Engineering a nanobody against chitobiose phosphorylase

The site on this target, a chitobiose phosphorylase from Gammaproteobacteria, posed a mixed chemical problem. Aromatic and aliphatic side chains lay beside a strand rich in arginine and lysine, so a binder had to cover nonpolar surface while also accommodating positive charges and exposed backbone groups. All structures and outcomes described here were predicted by computer, and none was measured.

Target sequence, possibly a single domain of the enzyme: MILGVRPEMDGLIVDPCIPRDWPEFKVRRKFRGATYHIQVRNPNGVSKGVLEMRLNGDVIEGNKLPVRTQGEHQVEVILG

Starting nanobody (VHH): EVQLVESGGGLVQAGGSLRLSCVASGIDISDELMAWYRQPPGNERDWVATIVQKNTAYADSVKGRFTVSRDNAKNTLYLQMNSLEPEDTATYYCWDDEYDIWGQGTLVTVSS

Predicted starting complex, target first:
Amino acid sequence: MILGVRPEMDGLIVDPCIPRDWPEFKVRRKFRGATYHIQVRNPNGVSKGVLEMRLNGDVIEGNKLPVRTQGEHQVEVILG
Amino acid sequence: EVQLVESGGGLVQAGGSLRLSCVASGIDISDELMAWYRQPPGNERDWVATIVQKNTAYADSVKGRFTVSRDNAKNTLYLQMNSLEPEDTATYYCWDDEYDIWGQGTLVTVSS
């Protein structure tokens, strides 16, 4: 899958696999009562590999979003 | 309720063309990440094509022959399939990422 979103018991994995020439895209993803607004940016022209992920402005270690049960959440993903 | 309904499948001879439709209800598809998948008889479901905003991507096996598009006014996703081969025989499914939902599928049979 292009966005590589995989639900887990304790979170939501985001692991995009895209054509190298895609510069960016935005999606909404609903998961367990919350909506995640995910922006993926590809400044380095790669097909895969999360360089940095932020949730509501805060850097997350790795590529697993914590579970949220309500609300709208902003996710930034930089490939590199 | 969000629903996806595929249509346009059928029997076609090798070298022919078909256009599949996926009509969405309960969701506006204009900004959605959507994809086509196919499941050949007795096999796993395989990715075919994805569209999000202006970006499209295709499996290597269909590049140059298949085109994914959408008509936002009709809330419909399309898959134009040209130069069909017997190995394209499969049930084709439409998928929406936001809600992680699938249609029921439409069968495409390509005869030699």

Residues are numbered sequentially along each chain, not by an antibody scheme. At the start, the nanobody's CDR2 loop lay against target Pro19, Trp22 and Phe25, while CDR3 met target Arg28, Arg29 and Lys30. CDR1 reached between these regions, and the framework touched target Met1 and Ile2. Each trial mutated the baseline, the best nanobody so far, and its mutations were carried forward only if the variant outperformed that baseline.

Trial 1. Asp97Trp replaced a CDR3 residue that formed a salt bridge and a backbone hydrogen bond with target Arg29. Predicted affinity was essentially unchanged. The tryptophan kept the hydrogen bond and packed against target Leu3, Val5, Val27, Arg28 and Arg29, but the salt bridge was gone, and nanobody Glu98 lost its packing and backbone hydrogen bond with target Lys30. The nonpolar gains may have roughly cancelled these losses.

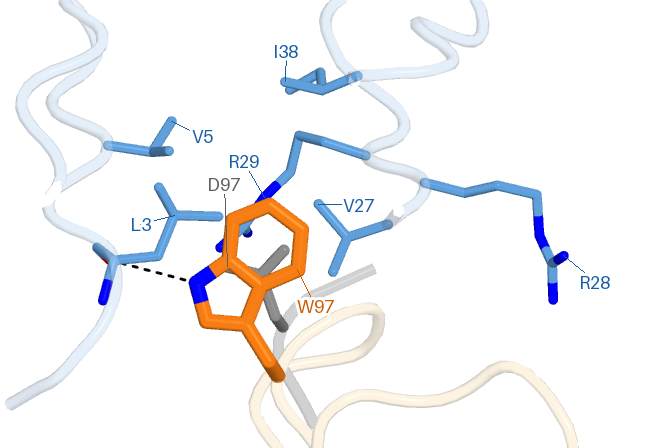
Asp97Trp is shown with the old side chain in gray, the new one in orange, and target residues, including Leu3, Val5, Val27 and Arg29, in blue. Here and below, any dashes link polar atoms that lie close in one sampled model; the description keeps to bonds found in a majority of the models.

Trial 2. Ala57Tyr enlarged a CDR2 side chain that rested against target Pro19 and Trp22. The variant greatly underperformed in silico and could not be placed reliably on the target. A space that suited a methyl group probably could not hold a phenol ring.

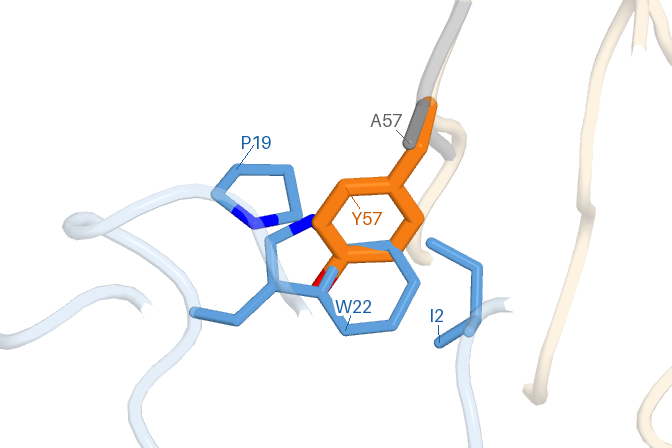
Ala57Tyr is overlaid on the baseline pose beside target Ile2, Pro19 and Trp22.

Trial 3. Trp95Met changed a CDR3 residue that lay against target Met1. Predicted affinity stayed about the same. Met95 made no persistent contact, and in the nanobody framework Trp47 took over from Tyr37 in touching target Met1. The indole at position 95 therefore seemed dispensable for this interface.

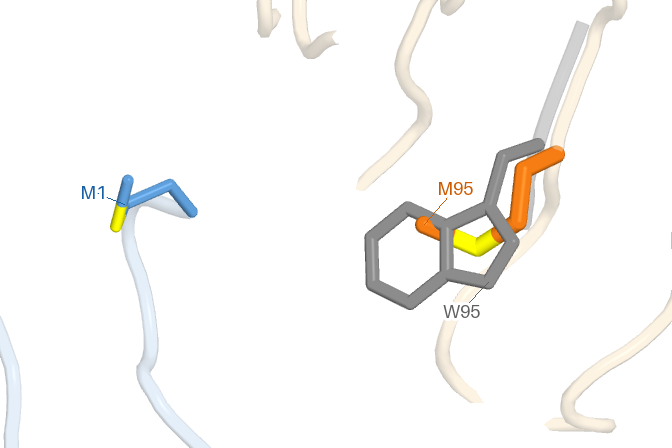
Trp95Met is shown next to target Met1.

Trial 4. Asn55Glu altered a CDR2 residue that packed against target Trp22 and hydrogen-bonded to the backbone of target Glu24. Predicted affinity was much lower, and no dependable binding geometry emerged. Loss of the amide's hydrogen bond was a plausible cause, perhaps aggravated by placing a negative charge near target Glu24.

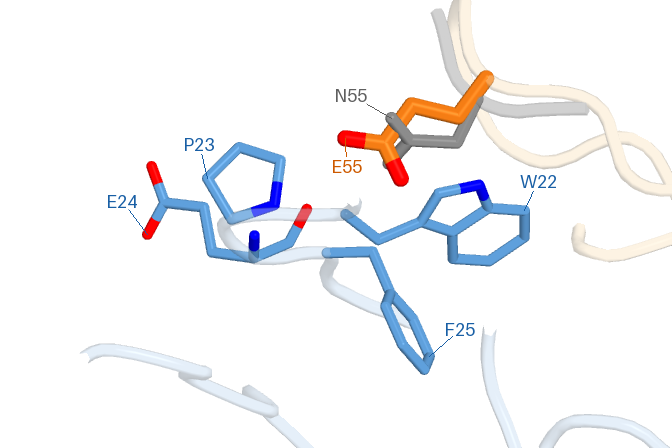
Asn55Glu is superimposed on the baseline pose near target Trp22, Pro23, Glu24 and Phe25.

Trial 5. Val52Trp put a large aromatic group at a CDR2 position in contact with target Trp22 and Phe25. This design underperformed by a wide margin in silico. Its placement was uncertain, but the indole was probably too bulky to fit where valine had met the two target rings.

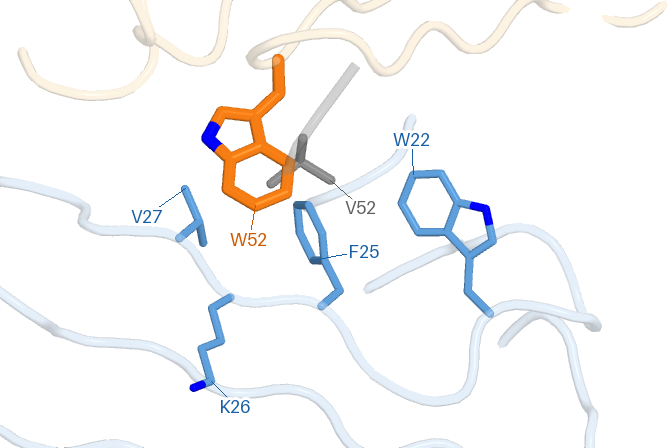
Val52Trp appears with target Trp22, Phe25, Lys26 and Val27.

Trial 6. Asn55Val exchanged the amide that contacted target Trp22 and the Glu24 backbone for a branched hydrocarbon. Predicted affinity was far lower, with no reliable model of the complex. Since valine is uncharged, repulsion could not explain both this result and trial 4, and the missing hydrogen bond was the likelier common cause.

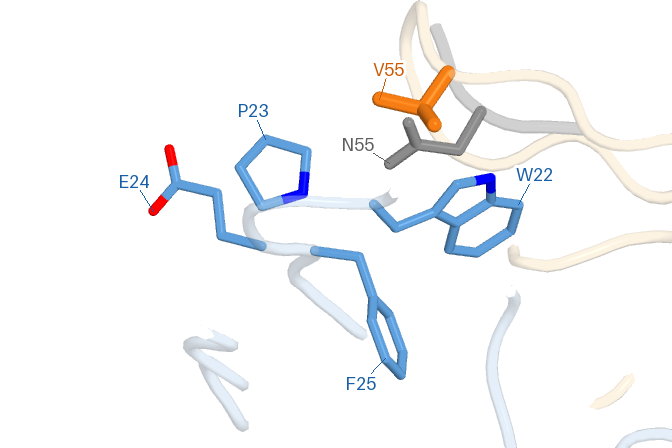
Asn55Val is shown beside the target segment from Trp22 to Phe25.

Trial 7. Thr56Ile changed a CDR2 residue whose backbone hydrogen-bonded to target Trp22. The variant outperformed the starting design in silico and became the baseline. Ile56 only grazed target Trp22, and nanobody Tyr37 lost its contact with target Met1, so the contacts did not explain the gain.

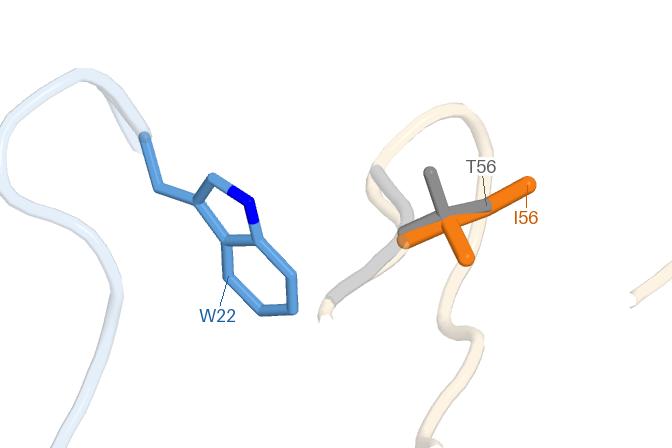
Thr56Ile is shown with target Trp22.

Trial 8. Asn55Ile/Ala57Met/Glu98Asp altered two loops. In CDR2, Asn55 had contacted target Trp22 and Glu24, and Ala57 target Pro19 and Trp22. In CDR3, Glu98 had formed salt bridges with target Arg28 and Lys30. Predicted affinity was much lower, and the complex was poorly defined. Losing Asn55 or crowding position 57 might have sufficed, so the effect of shortening Glu98 remained unknown.

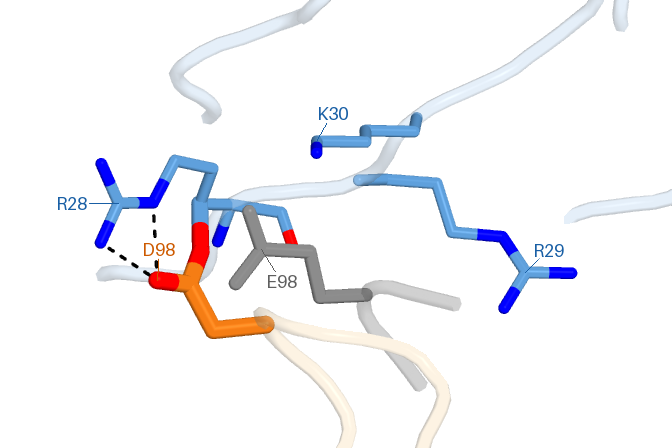
Glu98Asp is shown among target Arg28, Arg29 and Lys30.

Trial 9. Asp28Thr removed a charge from a CDR1 position that had no stable contact with the target. The variant performed about as well as the baseline in silico and was not retained. Threonine made no lasting contact either, consistent with a position outside the interface.

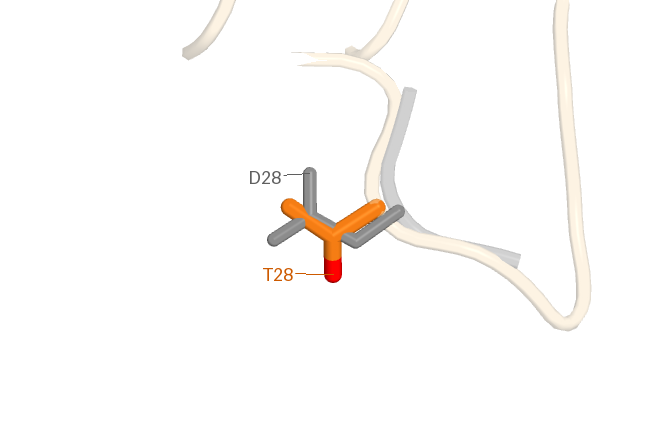
Asp28Thr is shown with no target residue near enough to draw.

Trial 10. Thr50Val/Asn55Pro/Tyr99Met replaced residues that touched, respectively, target Ile2, target Trp22 and Glu24, and target Lys30. Predicted affinity was lower. The nanobody shifted, bringing its Val50 and Trp47 against target Trp22, while Pro55 and Met99 made no steady contacts. Nanobody Glu32 also lost its salt bridge to target Arg28. The new packing apparently did not repay the losses, although no single mutation could be blamed.

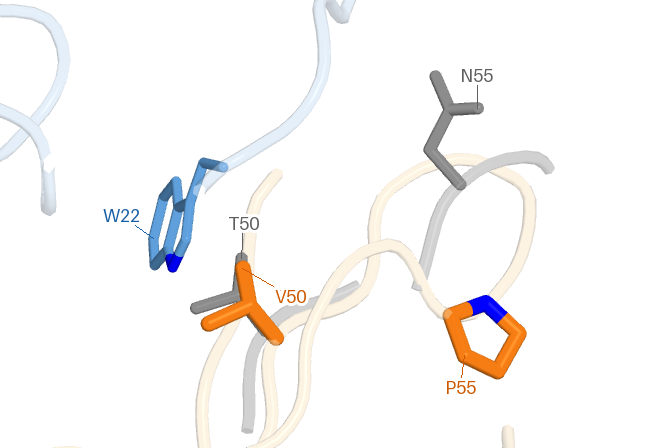
Asn55Pro and Thr50Val are shown near target Trp22, with the baseline nanobody overlaid on the variant's pose.

Trial 11. Glu32Asp/Ala57Val/Tyr99Arg changed the CDR1 salt-bridge partner of target Arg28, the methyl group against target Pro19 and Trp22, and the ring against target Lys30. In silico, the combination underperformed severely. Asp32 and Val57 preserved their predecessors' contacts, but Arg99 lay close to the like charge of target Arg28, and CDR3 lost backbone hydrogen bonds to target Arg29 and Lys30. Repulsion may have disturbed the loop, though the other mutations could also have contributed.

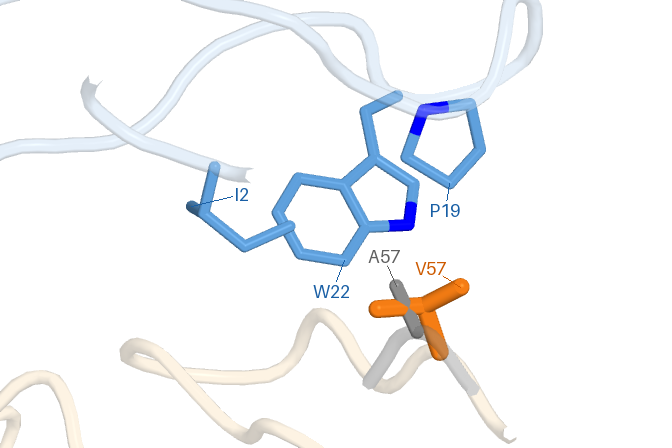
Ala57Val appears beside target Ile2, Pro19 and Trp22.

Trial 12. Asn55Pro, this time alone, removed the amide that met target Trp22 and the Glu24 backbone. Predicted affinity was far lower, and no pose could be trusted. Proline lacks the side-chain hydrogen-bonding group and also constrains the backbone, either of which might have mattered. The milder loss in trial 10 suggested that the accompanying mutations had partly compensated there.

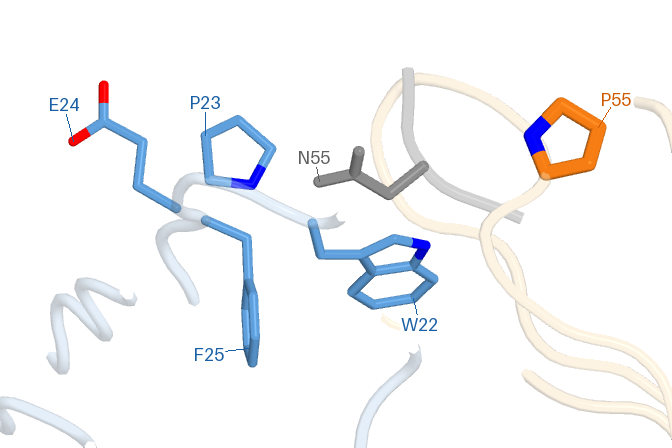
Asn55Pro is laid onto the baseline pose beside target Trp22, Pro23, Glu24 and Phe25.

Trial 13. Val52Thr substituted a hydroxyl for one methyl group of the side chain touching target Trp22 and Phe25. The variant greatly underperformed in silico, with no well-defined orientation on the target. Because threonine and valine are similar in shape, the cost of burying a polar group was the likely cause. Together with trial 5, this suggested that position 52 needed to be both compact and nonpolar.

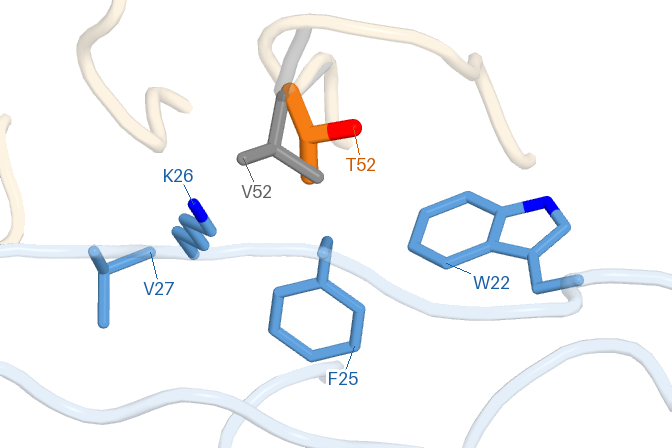
Val52Thr is overlaid on the baseline pose with target Trp22, Phe25, Lys26 and Val27.

Trial 14. Asp28Thr/Glu32His/Asp97Phe removed three acidic side chains. Asp28 had no steady partner, whereas Glu32 and Asp97 formed salt bridges with target Arg28 and Arg29, respectively. Predicted affinity was higher, and all three mutations joined Thr56Ile in the baseline. Phe97 packed against target Leu3, Val5, Val27, Arg28 and Arg29. His32 scarcely reached target Arg28, but nanobody Asp31 took over that salt bridge. Covering the nonpolar patch with a phenyl ring was a plausible source of the gain, although this trial alone could not assign credit.

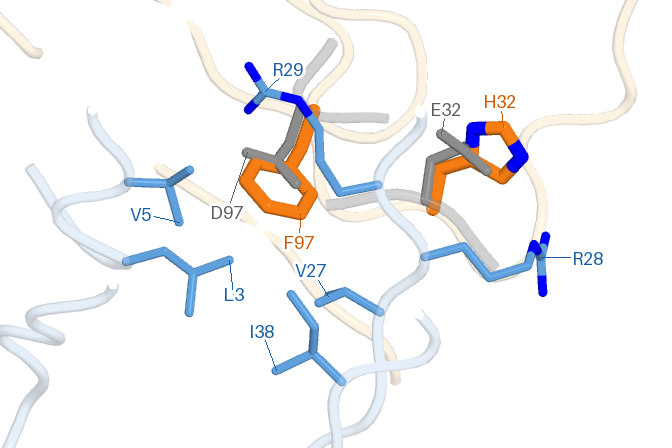
Asp97Phe and Glu32His are shown with target Leu3, Val5, Val27, Arg28 and Arg29.

Trial 15. Phe97Trp enlarged the ring that lay against target Leu3, Val5, Val27, Arg28 and Arg29. The result was a much lower predicted affinity. Tryptophan retained most of those contacts but not the one with target Arg28. Elsewhere, nanobody Asp31 lost its salt bridge, Trp47 its contact with target Ile2, and Glu98 its backbone hydrogen bond to target Lys30. That bond had also disappeared in trial 1, suggesting that the larger ring displaced its neighbours.

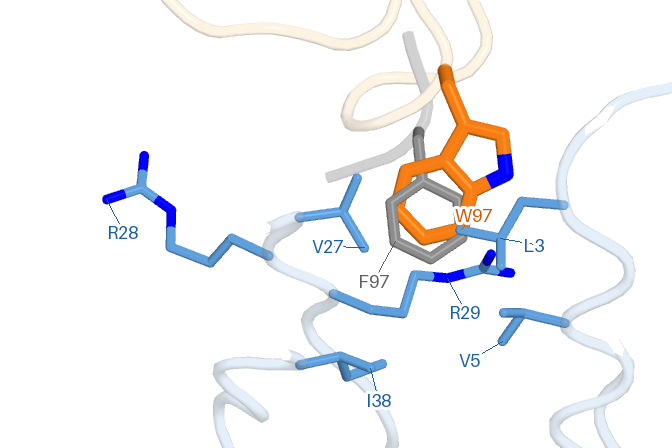
Phe97Trp appears among target Leu3, Val5, Val27, Arg28 and Arg29.

Trial 16. Phe97Asp restored the original residue in place of the ring covering target Leu3, Val5 and Val27. The reversion underperformed heavily in silico. Aspartate regained the salt bridge and backbone hydrogen bond to target Arg29 but gave up the nonpolar packing. Because Thr28 and His32 remained in the nanobody, this comparison isolated the importance of Phe97 in that background, where its packing was apparently worth more than the ion pair.

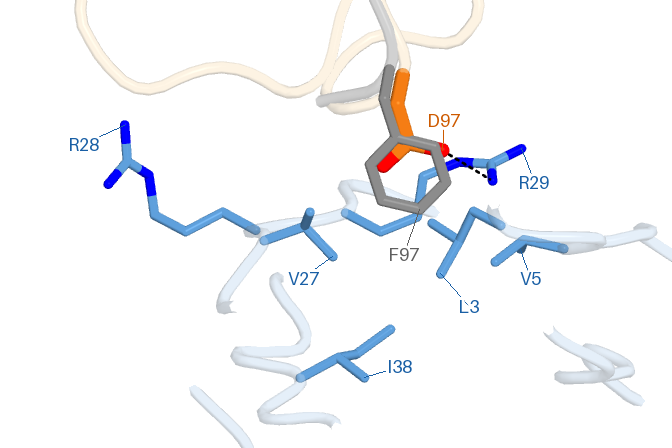
Phe97Asp is shown with target Arg29 and the nearby Leu3, Val5 and Val27.

Trial 17. Phe97Met/Tyr99Gly/Asp100Ser changed three CDR3 residues, which had respectively covered the patch around target Val27, leaned on target Lys30 and formed a salt bridge with target Arg29. Predicted affinity was far lower, and the variant had no reliable placement. Lost aromatic packing, lost charge pairing and the flexibility of glycine were all possible causes that could not be separated.

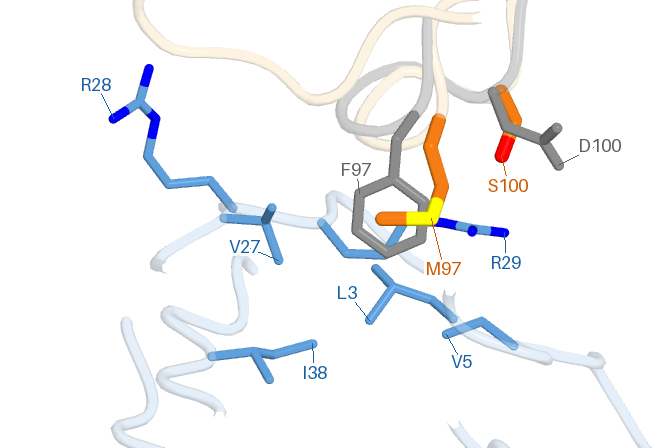
Phe97Met and Asp100Ser are superimposed on the baseline pose near target Leu3, Val5, Val27 and Arg29.

Trial 18. Leu33Tyr/Thr50Ile/Phe97Val altered one residue in each CDR. In the baseline, Leu33 touched target Leu3 and Val27, Thr50 touched target Ile2, and Phe97 spanned the nonpolar patch and the adjacent target arginines. This variant underperformed markedly in silico, leaving its contacts uncertain. Tyrosine may have crowded the interface while valine left the patch underfilled, but neither effect was isolated from the other or from Thr50Ile.

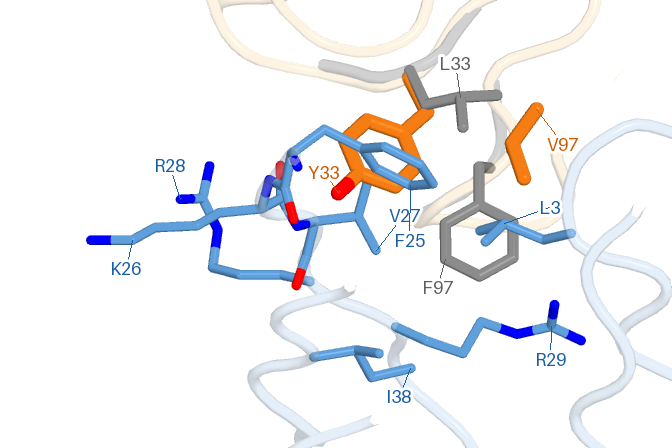
Phe97Val and Leu33Tyr are laid onto the baseline pose with target Leu3, Phe25, Val27 and Arg29.

Trial 19. Leu33Ala shortened the CDR1 side chain that packed against target Leu3 and Val27. Predicted affinity was higher, and the mutation was kept. Ala33 made only glancing contact with those residues, while nanobody Val52 gained a contact with target Leu3. Removing bulk may have let the neighbouring side chains settle more closely onto the target.

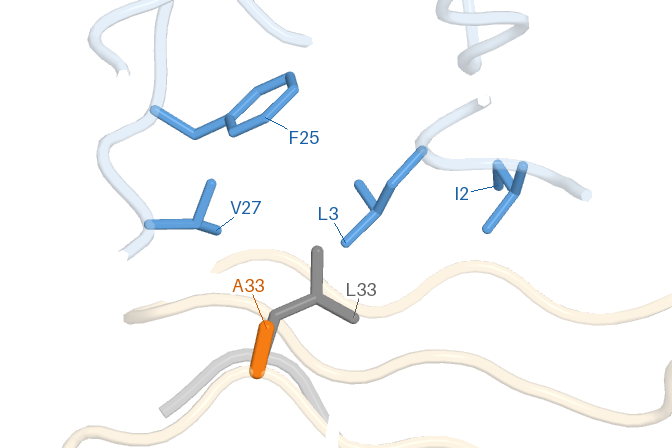
Leu33Ala is shown beside target Ile2, Leu3, Phe25 and Val27.

The best design overall carried Asp28Thr/Glu32His/Leu33Ala/Thr56Ile/Asp97Phe. Its predicted affinity was much higher than that of the starting nanobody, and its interface was modelled with confidence.

Final sequence: EVQLVESGGGLVQAGGSLRLSCVASGITISDHAMAWYRQPPGNERDWVATIVQKNIAYADSVKGRFTVSRDNAKNTLYLQMNSLEPEDTATYYCWDFEYDIWGQGTLVTVSS

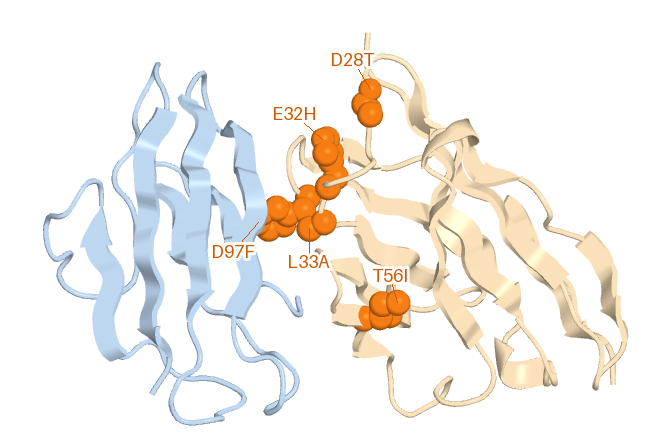
The whole final complex is shown with the target in pale blue, the nanobody in pale orange, and side chains that differ from the start as orange spheres.

Taken together, the predictions favored a binder that fitted the nonpolar surfaces closely and offered acidic partners to the basic strand. In CDR3, phenylalanine at position 97 covered target Leu3, Val5 and Val27 and served much better than tryptophan or aspartate. Nanobody Asp31, Glu98 and Asp100 supplied salt bridges to the target's Arg28, Arg29 and Lys30, while Tyr99 packed against that lysine, although none of these four was tested alone.

In CDR2, the predictions favored a compact, nonpolar valine at position 52, an asparagine at 55 able to hydrogen-bond to the target backbone, and a small alanine at 57, all gathered around target Trp22. Isoleucine at 56 and alanine at 33 in CDR1 were also preferred, despite making little direct contact. The changes to avoid, as modelled, were bulky rings at 52 or 57, a polar group at 52, replacement of Asn55 and, less certainly, a positive charge at 99 beside target Arg28.